Interviewer: How does a small helical binder hold a surface where exposed hydrophobic side chains and loop backbone lie among charged residues? That is the problem posed by this site on a DUF4376 domain-containing protein from Chitiniphilus.

The target sequence is: MADKPELDINAARFELLSRLPAWETAERAAGIDHAGRRWLTTPEALQDIRDSLLAGMVPGGVWVDAAREVIPMTLGELQTLWTACVERGAAIYQRRLELEAQIAQMDREQLASFMPSWPEEIVG

The 67-residue starting minibinder is: SKEKEEYEKALKNLKNLQGKTFDFLVAELAKRGGGERRKLHKLAQKIMKILVDMIEELEEEIYRRFN

The two are predicted to dock like this:
């Protein structure tokens, strides 16, 4: 009905907000570029990094990258990879908060075409 | 009323498609970077606009037909 624009807008906002957790999960699990290689950042991969750092050792002195290549890896190098993962995770969560704030301010046309993005991707 | 039920089923299916398409596009974008991601993002916005417009048109038709 044309005279229900506020209800439709609220429903559209709620729907988009309900899908941001899936966006966050996909971004977190998409991998990370670090030290010239791509590394997995799935929950399991991050747990493996945490376990190795907690144990204070890198099993076999190697780590496997996203292309399944076995790469020499020191404990210090693994620490720097973990730091990059932590920084990226924080950036993703901060971006989700920014997207939530943007959705709250969008009009109907903006909501209809909304796709989560990063600022450097939408400059055109 | 059975005609109305068919329209409501179509609307439900279209909304399910909207959600599945959104999640798919999010996952595909997450795998990409640079210009390829930027191009896919613009296409994704167009795709979602089409789906939202289709849903709105069907909602309007249901209202007109059964009100």
């Amino acid at each position: 009905m044309a005279d229900k624009p506020e209800l439709d807008i609220n429903a559209a906002r709620f729907e988009l907000l309900s899908r941001l957790p899936a966006w966050e999960t996909a971004e977190r699990a998409a991998g990370i570029d670090h030290a010239g290689r791509r590394w997995l950042t799935t929950p399991e991969a991050l747990q493996d990094i945490r376990d190795s750092l907690l144990a204070g050792m890198v099993p076999g002195g190697v780590w496997v990258d996203a292309a399944r290549e076995v790469i020499p890896m020191t404990l210090g190098e693994l620490q720097t990879l973990w730091t990059a993962c932590v920084e990226r995770g924080a950036a993703i969560y901060q971006r989700r908060l920014e997207l939530e704030a943007q959705i709250a301010q969008m009009d109907r046309e903006q909501l209809a075409s909304f796709m989560p993005s990063w600022p450097e991707e939408i400059v055109g | 009323s059975k005609e109305k039920e068919e329209y409501e089923k179509a609307l439900k299916n279209l909304k399910n498609l909207q959600g599945k398409t959104f999640d798919f596009l999010v996952a595909e974008l997450a795998k990409r970077g640079g210009g390829e991601r930027r191009k896919l993002h613009k296409l994704a916005q167009k795709i979602m606009k089409i789906l939202v417009d289709m849903i709105e048109e069907l909602e309007e038709e249901i209202y007109r037909r059964f009100n």

Designer: It has to cover the greasy parts while giving the polar groups partners. All structures and binding effects here are computed predictions, with no experimental measurement behind them. From the binder's first helix, Phe22 and Val26 meet a patch formed by target Leu16, Arg19, Trp23, Met115 and Pro116. Its second helix follows the target from Arg108 to Glu121, with salt bridges at both ends. This design is our reference until a variant beats it.

Interviewer: What happens with A44I and K49R, both in the binder's second helix?

Designer: Predicted affinity is far lower. In the reference, Ala44 rests against target Met115, while Lys49 touches Ala112 and Ser113 and shares a backbone hydrogen bond with Ala112. The variant has no reliable binding pose, so its contacts cannot be read. A branched isoleucine may not fit where alanine does, but this pair cannot isolate the cause.

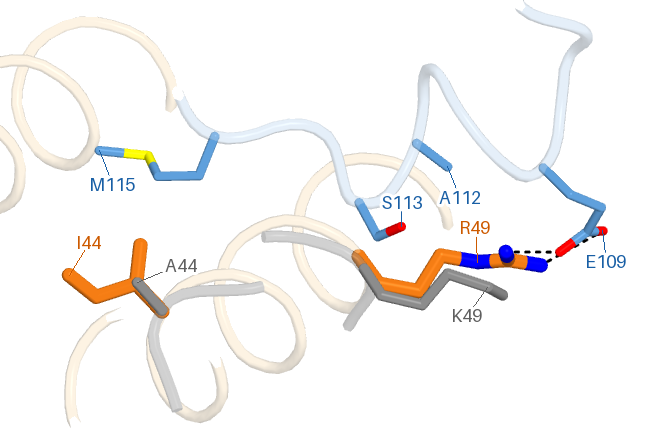
Changes A44I and K49R near target Glu109, Ala112, Ser113 and Met115, with old side chains gray, new ones orange and target residues blue. Only one of the repeated predictions is pictured each time, with dashes for its possible hydrogen bonds; some don't hold up in repeat predictions, and the text doesn't count them.

Interviewer: And V52F, further along that helix?

Designer: It is predicted to improve binding. Val52 reaches only target Ala112, whereas phenylalanine keeps that contact and also lies against Arg108. A broad aromatic ring plausibly suits the arginine's long side chain and flat, charged tip. This variant becomes the reference.

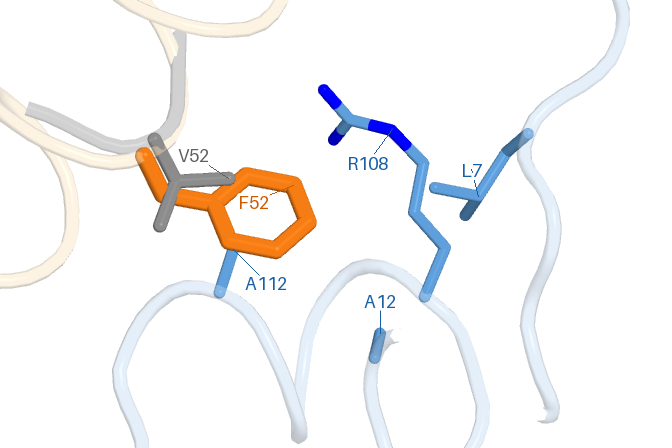
Change V52F with target Leu7, Ala12, Arg108 and Ala112.

Interviewer: What about F52I?

Designer: That change is computed to be unfavorable. Isoleucine still meets target Ala112 but lets go of Arg108. Binder Lys49 also loses its backbone hydrogen bond to Ala112 and its contact with Ser113, suggesting that position 52 helps seat the neighboring turn. Phe52 stays.

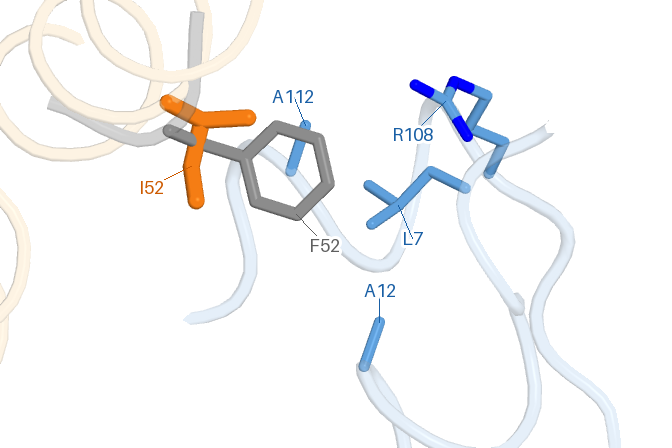
Change F52I with target Leu7, Ala12, Arg108 and Ala112.

Interviewer: How do H41E and D53M fare in the second helix?

Designer: Together they are predicted to impair binding. His41 hydrogen-bonds to the backbone of target Met115 and nestles against Met115 and Ser117; glutamate only grazes the loop from Pro116 to Trp118. Met53 gives up Asp53's salt bridge to target Arg108. Binder Arg37 also parts from Glu121, and Lys49 gains a salt bridge to Glu109 while losing close contact with Ala112. Either change could be responsible, and neither is kept.

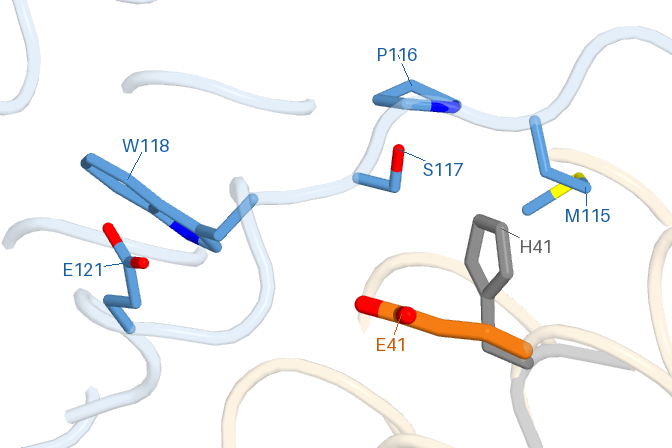
Change H41E with target Met115, Pro116, Ser117, Trp118 and Glu121.

Interviewer: What do R38N and M48P do in the same helix?

Designer: Predicted affinity is lower, so the reference stands. Arg38 touches target Gly124, while asparagine finds no lasting partner. Pro48 sits closer against target Met115 than Met48 does, but binder His41 loses its hydrogen bond to that residue and Ala44 loses contact with it. Proline lacks the amide hydrogen that a helix needs, so distortion is plausible, though the changes are not separated.

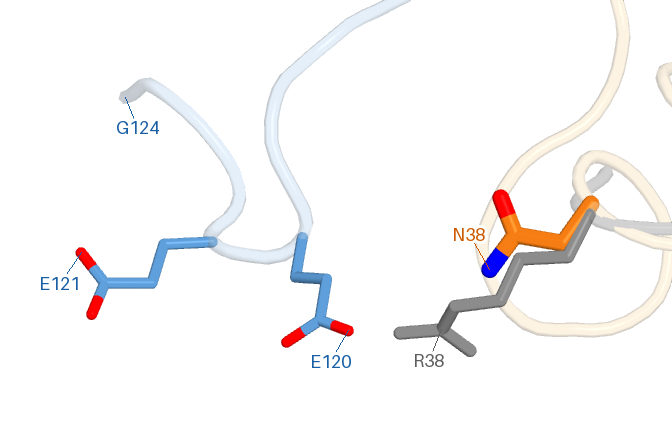
Change R38N with target Glu120, Glu121 and Gly124.

Interviewer: Take L25F in the first helix, with R64E near the binder's end.

Designer: Predicted affinity is about the same. Phe25 turns leucine's glancing contact with target Met115 into a fuller one, and position 64 has no consistent target partner with either charge. Meanwhile, binder Val26 and Ala30 lose contact with target Pro116 and Glu27, respectively, which may offset the gain. Neither change is carried forward.

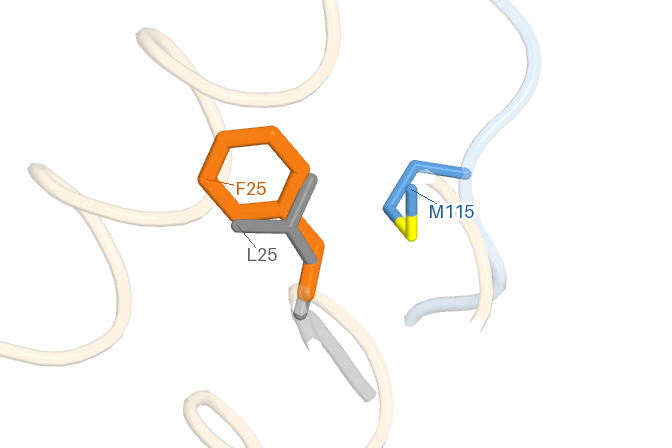
Change L25F with target Met115.

Interviewer: And M48N with E60Q, in the second helix?

Designer: The pair is computed to be roughly neutral. Met48 only brushes the target loop, whereas asparagine contacts Ser113 and hydrogen-bonds to the Phe114 backbone. Binder Lys49 gains a salt bridge to Glu109, but neutral Gln60 forfeits Glu60's bridge to target Lys4. These effects may cancel, and the reference remains.

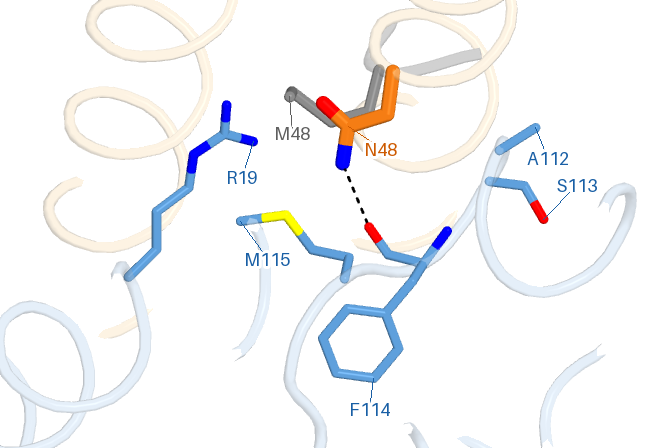
Change M48N with target Arg19, Ala112, Ser113, Phe114 and Met115.

Interviewer: What does A30L do in the first helix?

Designer: It is predicted to impair binding. The binder's Ala30 fits against target Ala26 and Glu27; leucine keeps both and reaches the target's own Ala30. Further away, binder Lys49 pairs with Glu109, while Glu56 comes near target Asp8, a like charge. The extra bulk may shift the binder unfavorably despite the added contact, so alanine stays.

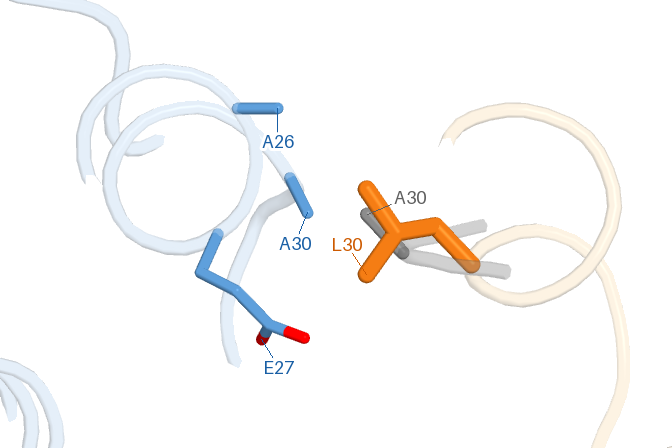
Change A30L with target Ala26, Glu27 and Ala30.

Interviewer: How about L25M?

Designer: Predicted binding is essentially unchanged. Flexible methionine settles against target Met115, which leucine only skims, while binder Ala30 loses contact with Glu27. As with phenylalanine here, fuller coverage of Met115 brings no clear computed benefit. We retain Leu25.

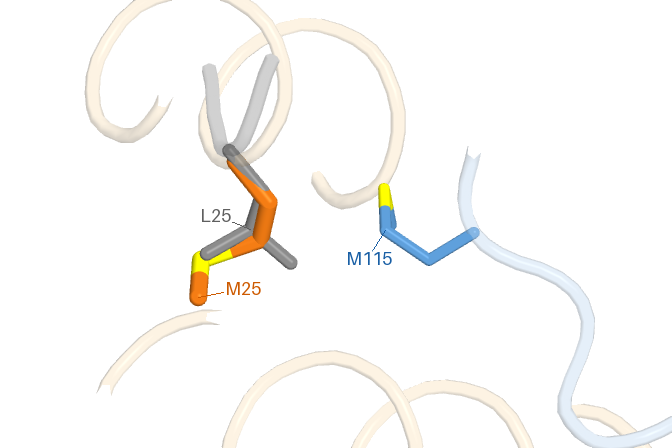
Change L25M with target Met115.

Interviewer: What is the result for F52L?

Designer: Predicted affinity is lower. Like valine and isoleucine, leucine contacts target Ala112 without engaging Arg108. Hydrophobicity alone therefore seems insufficient, and the ring's reach or flat face probably matters. The reference keeps Phe52.

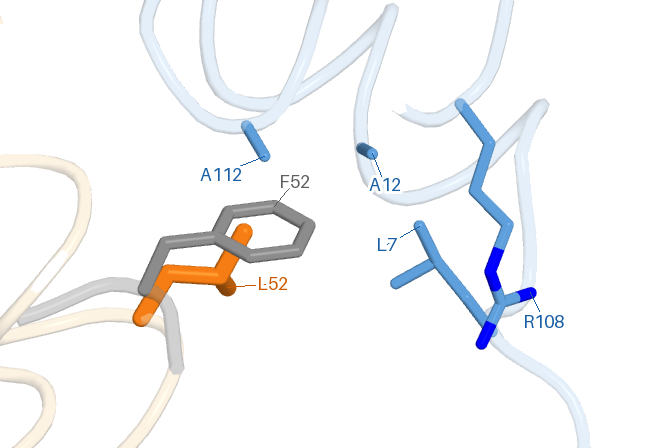
Change F52L with target Leu7, Ala12, Arg108 and Ala112.

Interviewer: What of G19R and A27E, both in the first helix?

Designer: This combination is computed to be favorable. Binder Gly19 hardly reaches the target's Arg19; the new arginine lies against it and forms a salt bridge with target Glu15. Binder position 27 only grazes target Ala26, whether as alanine or glutamate. The new bridge is a plausible explanation, and replacing glycine may steady the helix, but neither change is tested alone. Both enter the reference.

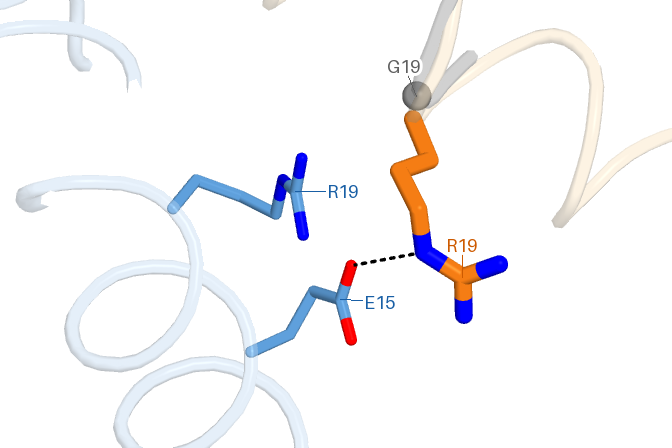
Change G19R with target Glu15 and Arg19.

Interviewer: How do L43F and M48Q compare with that?

Designer: Predicted affinity hardly moves. Position 43, in the second helix, has no stable target contact as either residue. Gln48 presses more closely on target Met115 than methionine does, and binder Gln45 joins it, but Leu25 and Leu29 pull away. Coverage of Met115 seems merely to shift between the helices, and the pair is not adopted.

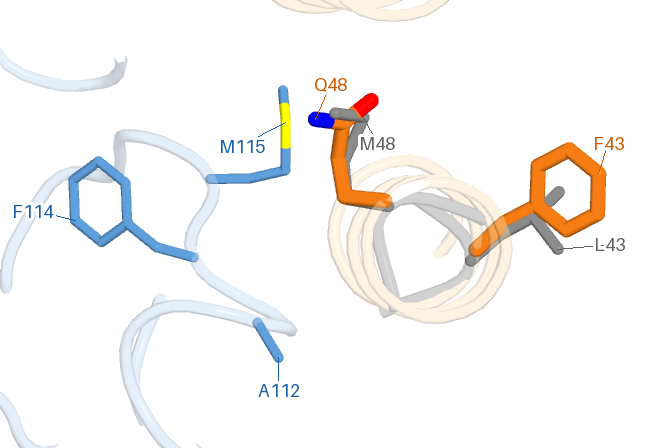
Changes L43F and M48Q with target Ala112, Phe114 and Met115.

Interviewer: And D23N in the first helix, together with K49R?

Designer: They are computed to be about neutral. Asn23 loses aspartate's salt bridge to target Arg19 and just skims Ala22, but binder Gln18 now hydrogen-bonds to that arginine, perhaps compensating. Arg49 preserves what lysine does in this reference, including the salt bridge to target Glu109 and the backbone bond to Ala112. The reference is unchanged.

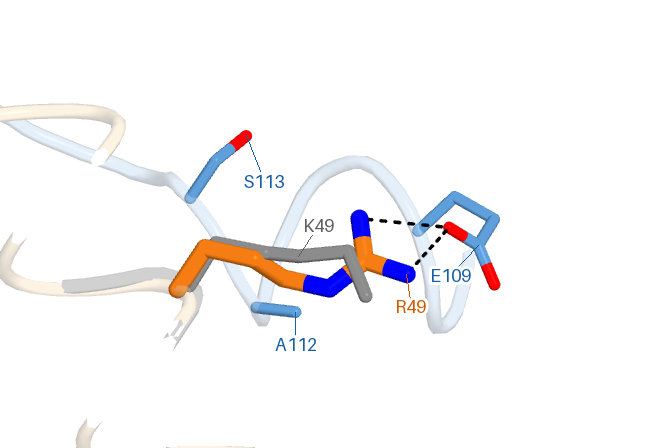
Change K49R with target Glu109, Ala112 and Ser113.

Interviewer: What does Q45K do in the second helix?

Designer: It leaves predicted affinity much the same. Gln45 lightly touches target Ser113 and Met115, while lysine lies against Ser113 and hydrogen-bonds to its backbone. Binder His41 adds a bond to the Pro116 backbone, and Tyr63 meets target Lys4. Exposed hydrogen bonds compete with water, which may explain the lack of gain. Gln45 is retained.

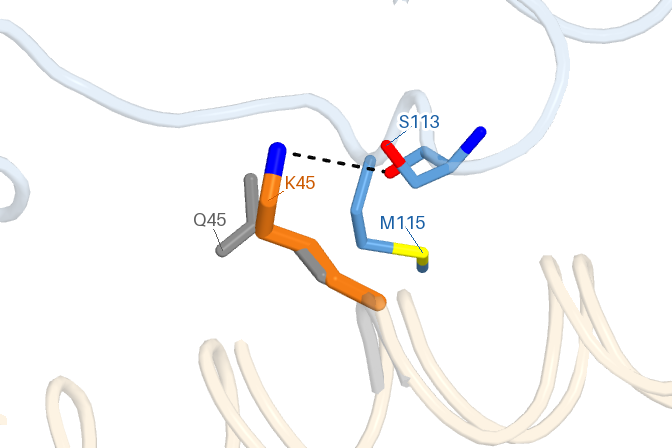
Change Q45K with target Ser113 and Met115.

Interviewer: And Q45H?

Designer: That one is predicted to impair binding. Histidine also bonds to the target's Ser113 backbone, and it makes closer contact than glutamine across Ser113, Phe114 and Met115. However, binder His41 trades its backbone partner from Met115 to Pro116, Leu29 leaves Met115, and Ala30 leaves Glu27. The rigid ring may disturb a fit that flexible glutamine and lysine accommodate. It is not kept.

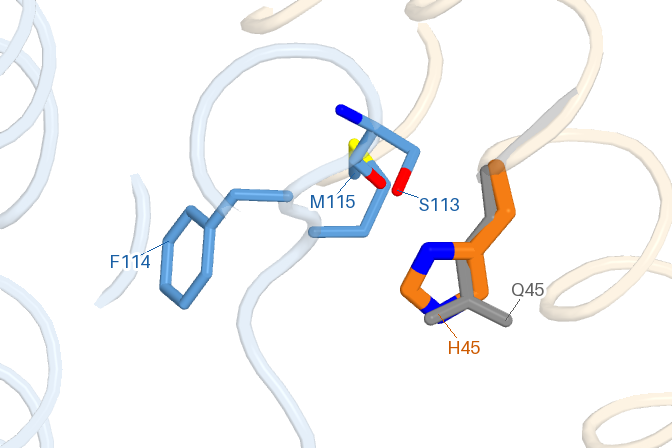
Change Q45H with target Ser113, Phe114 and Met115.

Interviewer: What about K49R by itself?

Designer: Predicted affinity is about level, so Lys49 stays. Arginine maintains the contacts with target Glu109, Ala112 and Ser113, though it also approaches positively charged Arg108. This tolerance points to A44I as the likelier cause of the earlier pair's large predicted loss, with the caveat that the reference has since changed.

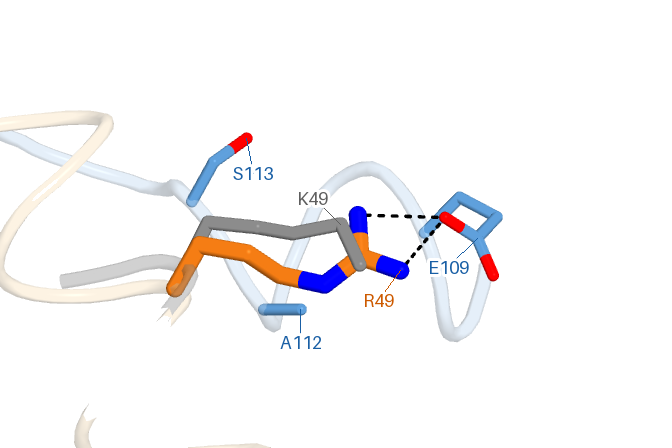
Change K49R with target Glu109, Ala112 and Ser113.

Interviewer: And K42S, in the second helix?

Designer: It is computed to make little difference. Neither lysine nor serine holds a persistent target contact, so there is little to lose at the interface. Neighboring His41 gains a hydrogen bond to the target's Pro116 backbone, without a clear predicted benefit. The reference keeps Lys42.

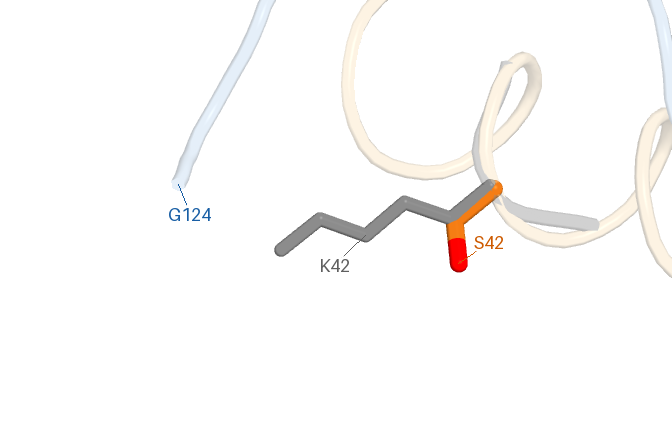
Change K42S with target Gly124.

Interviewer: Which design comes out best overall?

Designer: The one carrying V52F, G19R and A27E. Its predicted binding is far better than the starting design's, and its interface is modelled with confidence.

Its sequence is: SKEKEEYEKALKNLKNLQRKTFDFLVEELAKRGGGERRKLHKLAQKIMKILFDMIEELEEEIYRRFN

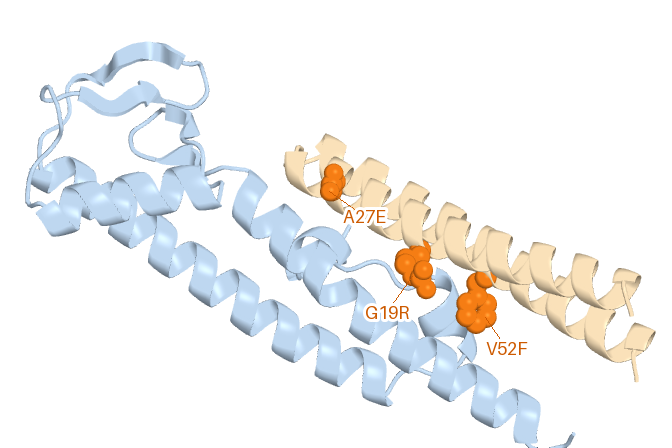
The whole final complex, with the target pale blue, the binder pale orange and side chains that differ from the start as orange spheres.

Interviewer: So what does this target want from a binder?

Designer: The predictions favor hydrophobic cover around target Met115 and Pro116, supplied by binder Phe22, Leu25, Val26, Leu29 and Ala44, with His41 bonding to the loop backbone. The clearest preference is for an aromatic ring at binder position 52, spanning target Arg108 and Ala112.

Complementary charges surround that core. Binder Arg19 pairs with target Glu15, Asp23 with target Arg19, Arg37 with target Glu27 and Glu121, and Glu56 with target Arg108. Lysine or arginine at position 49 serves target Glu109. Most of these pairs are not tested individually, and the one from Asp23 appears replaceable.

The predictions argue against aliphatic replacements for Phe52, leucine at position 30, histidine at 45 and probably isoleucine at 44. Glutamate at 41 and proline at 48 are suspect too, though each appears only alongside another change. Added contacts are not enough in themselves: the predictions favor side chains that reach a suitable partner while leaving the rest of the interface seated.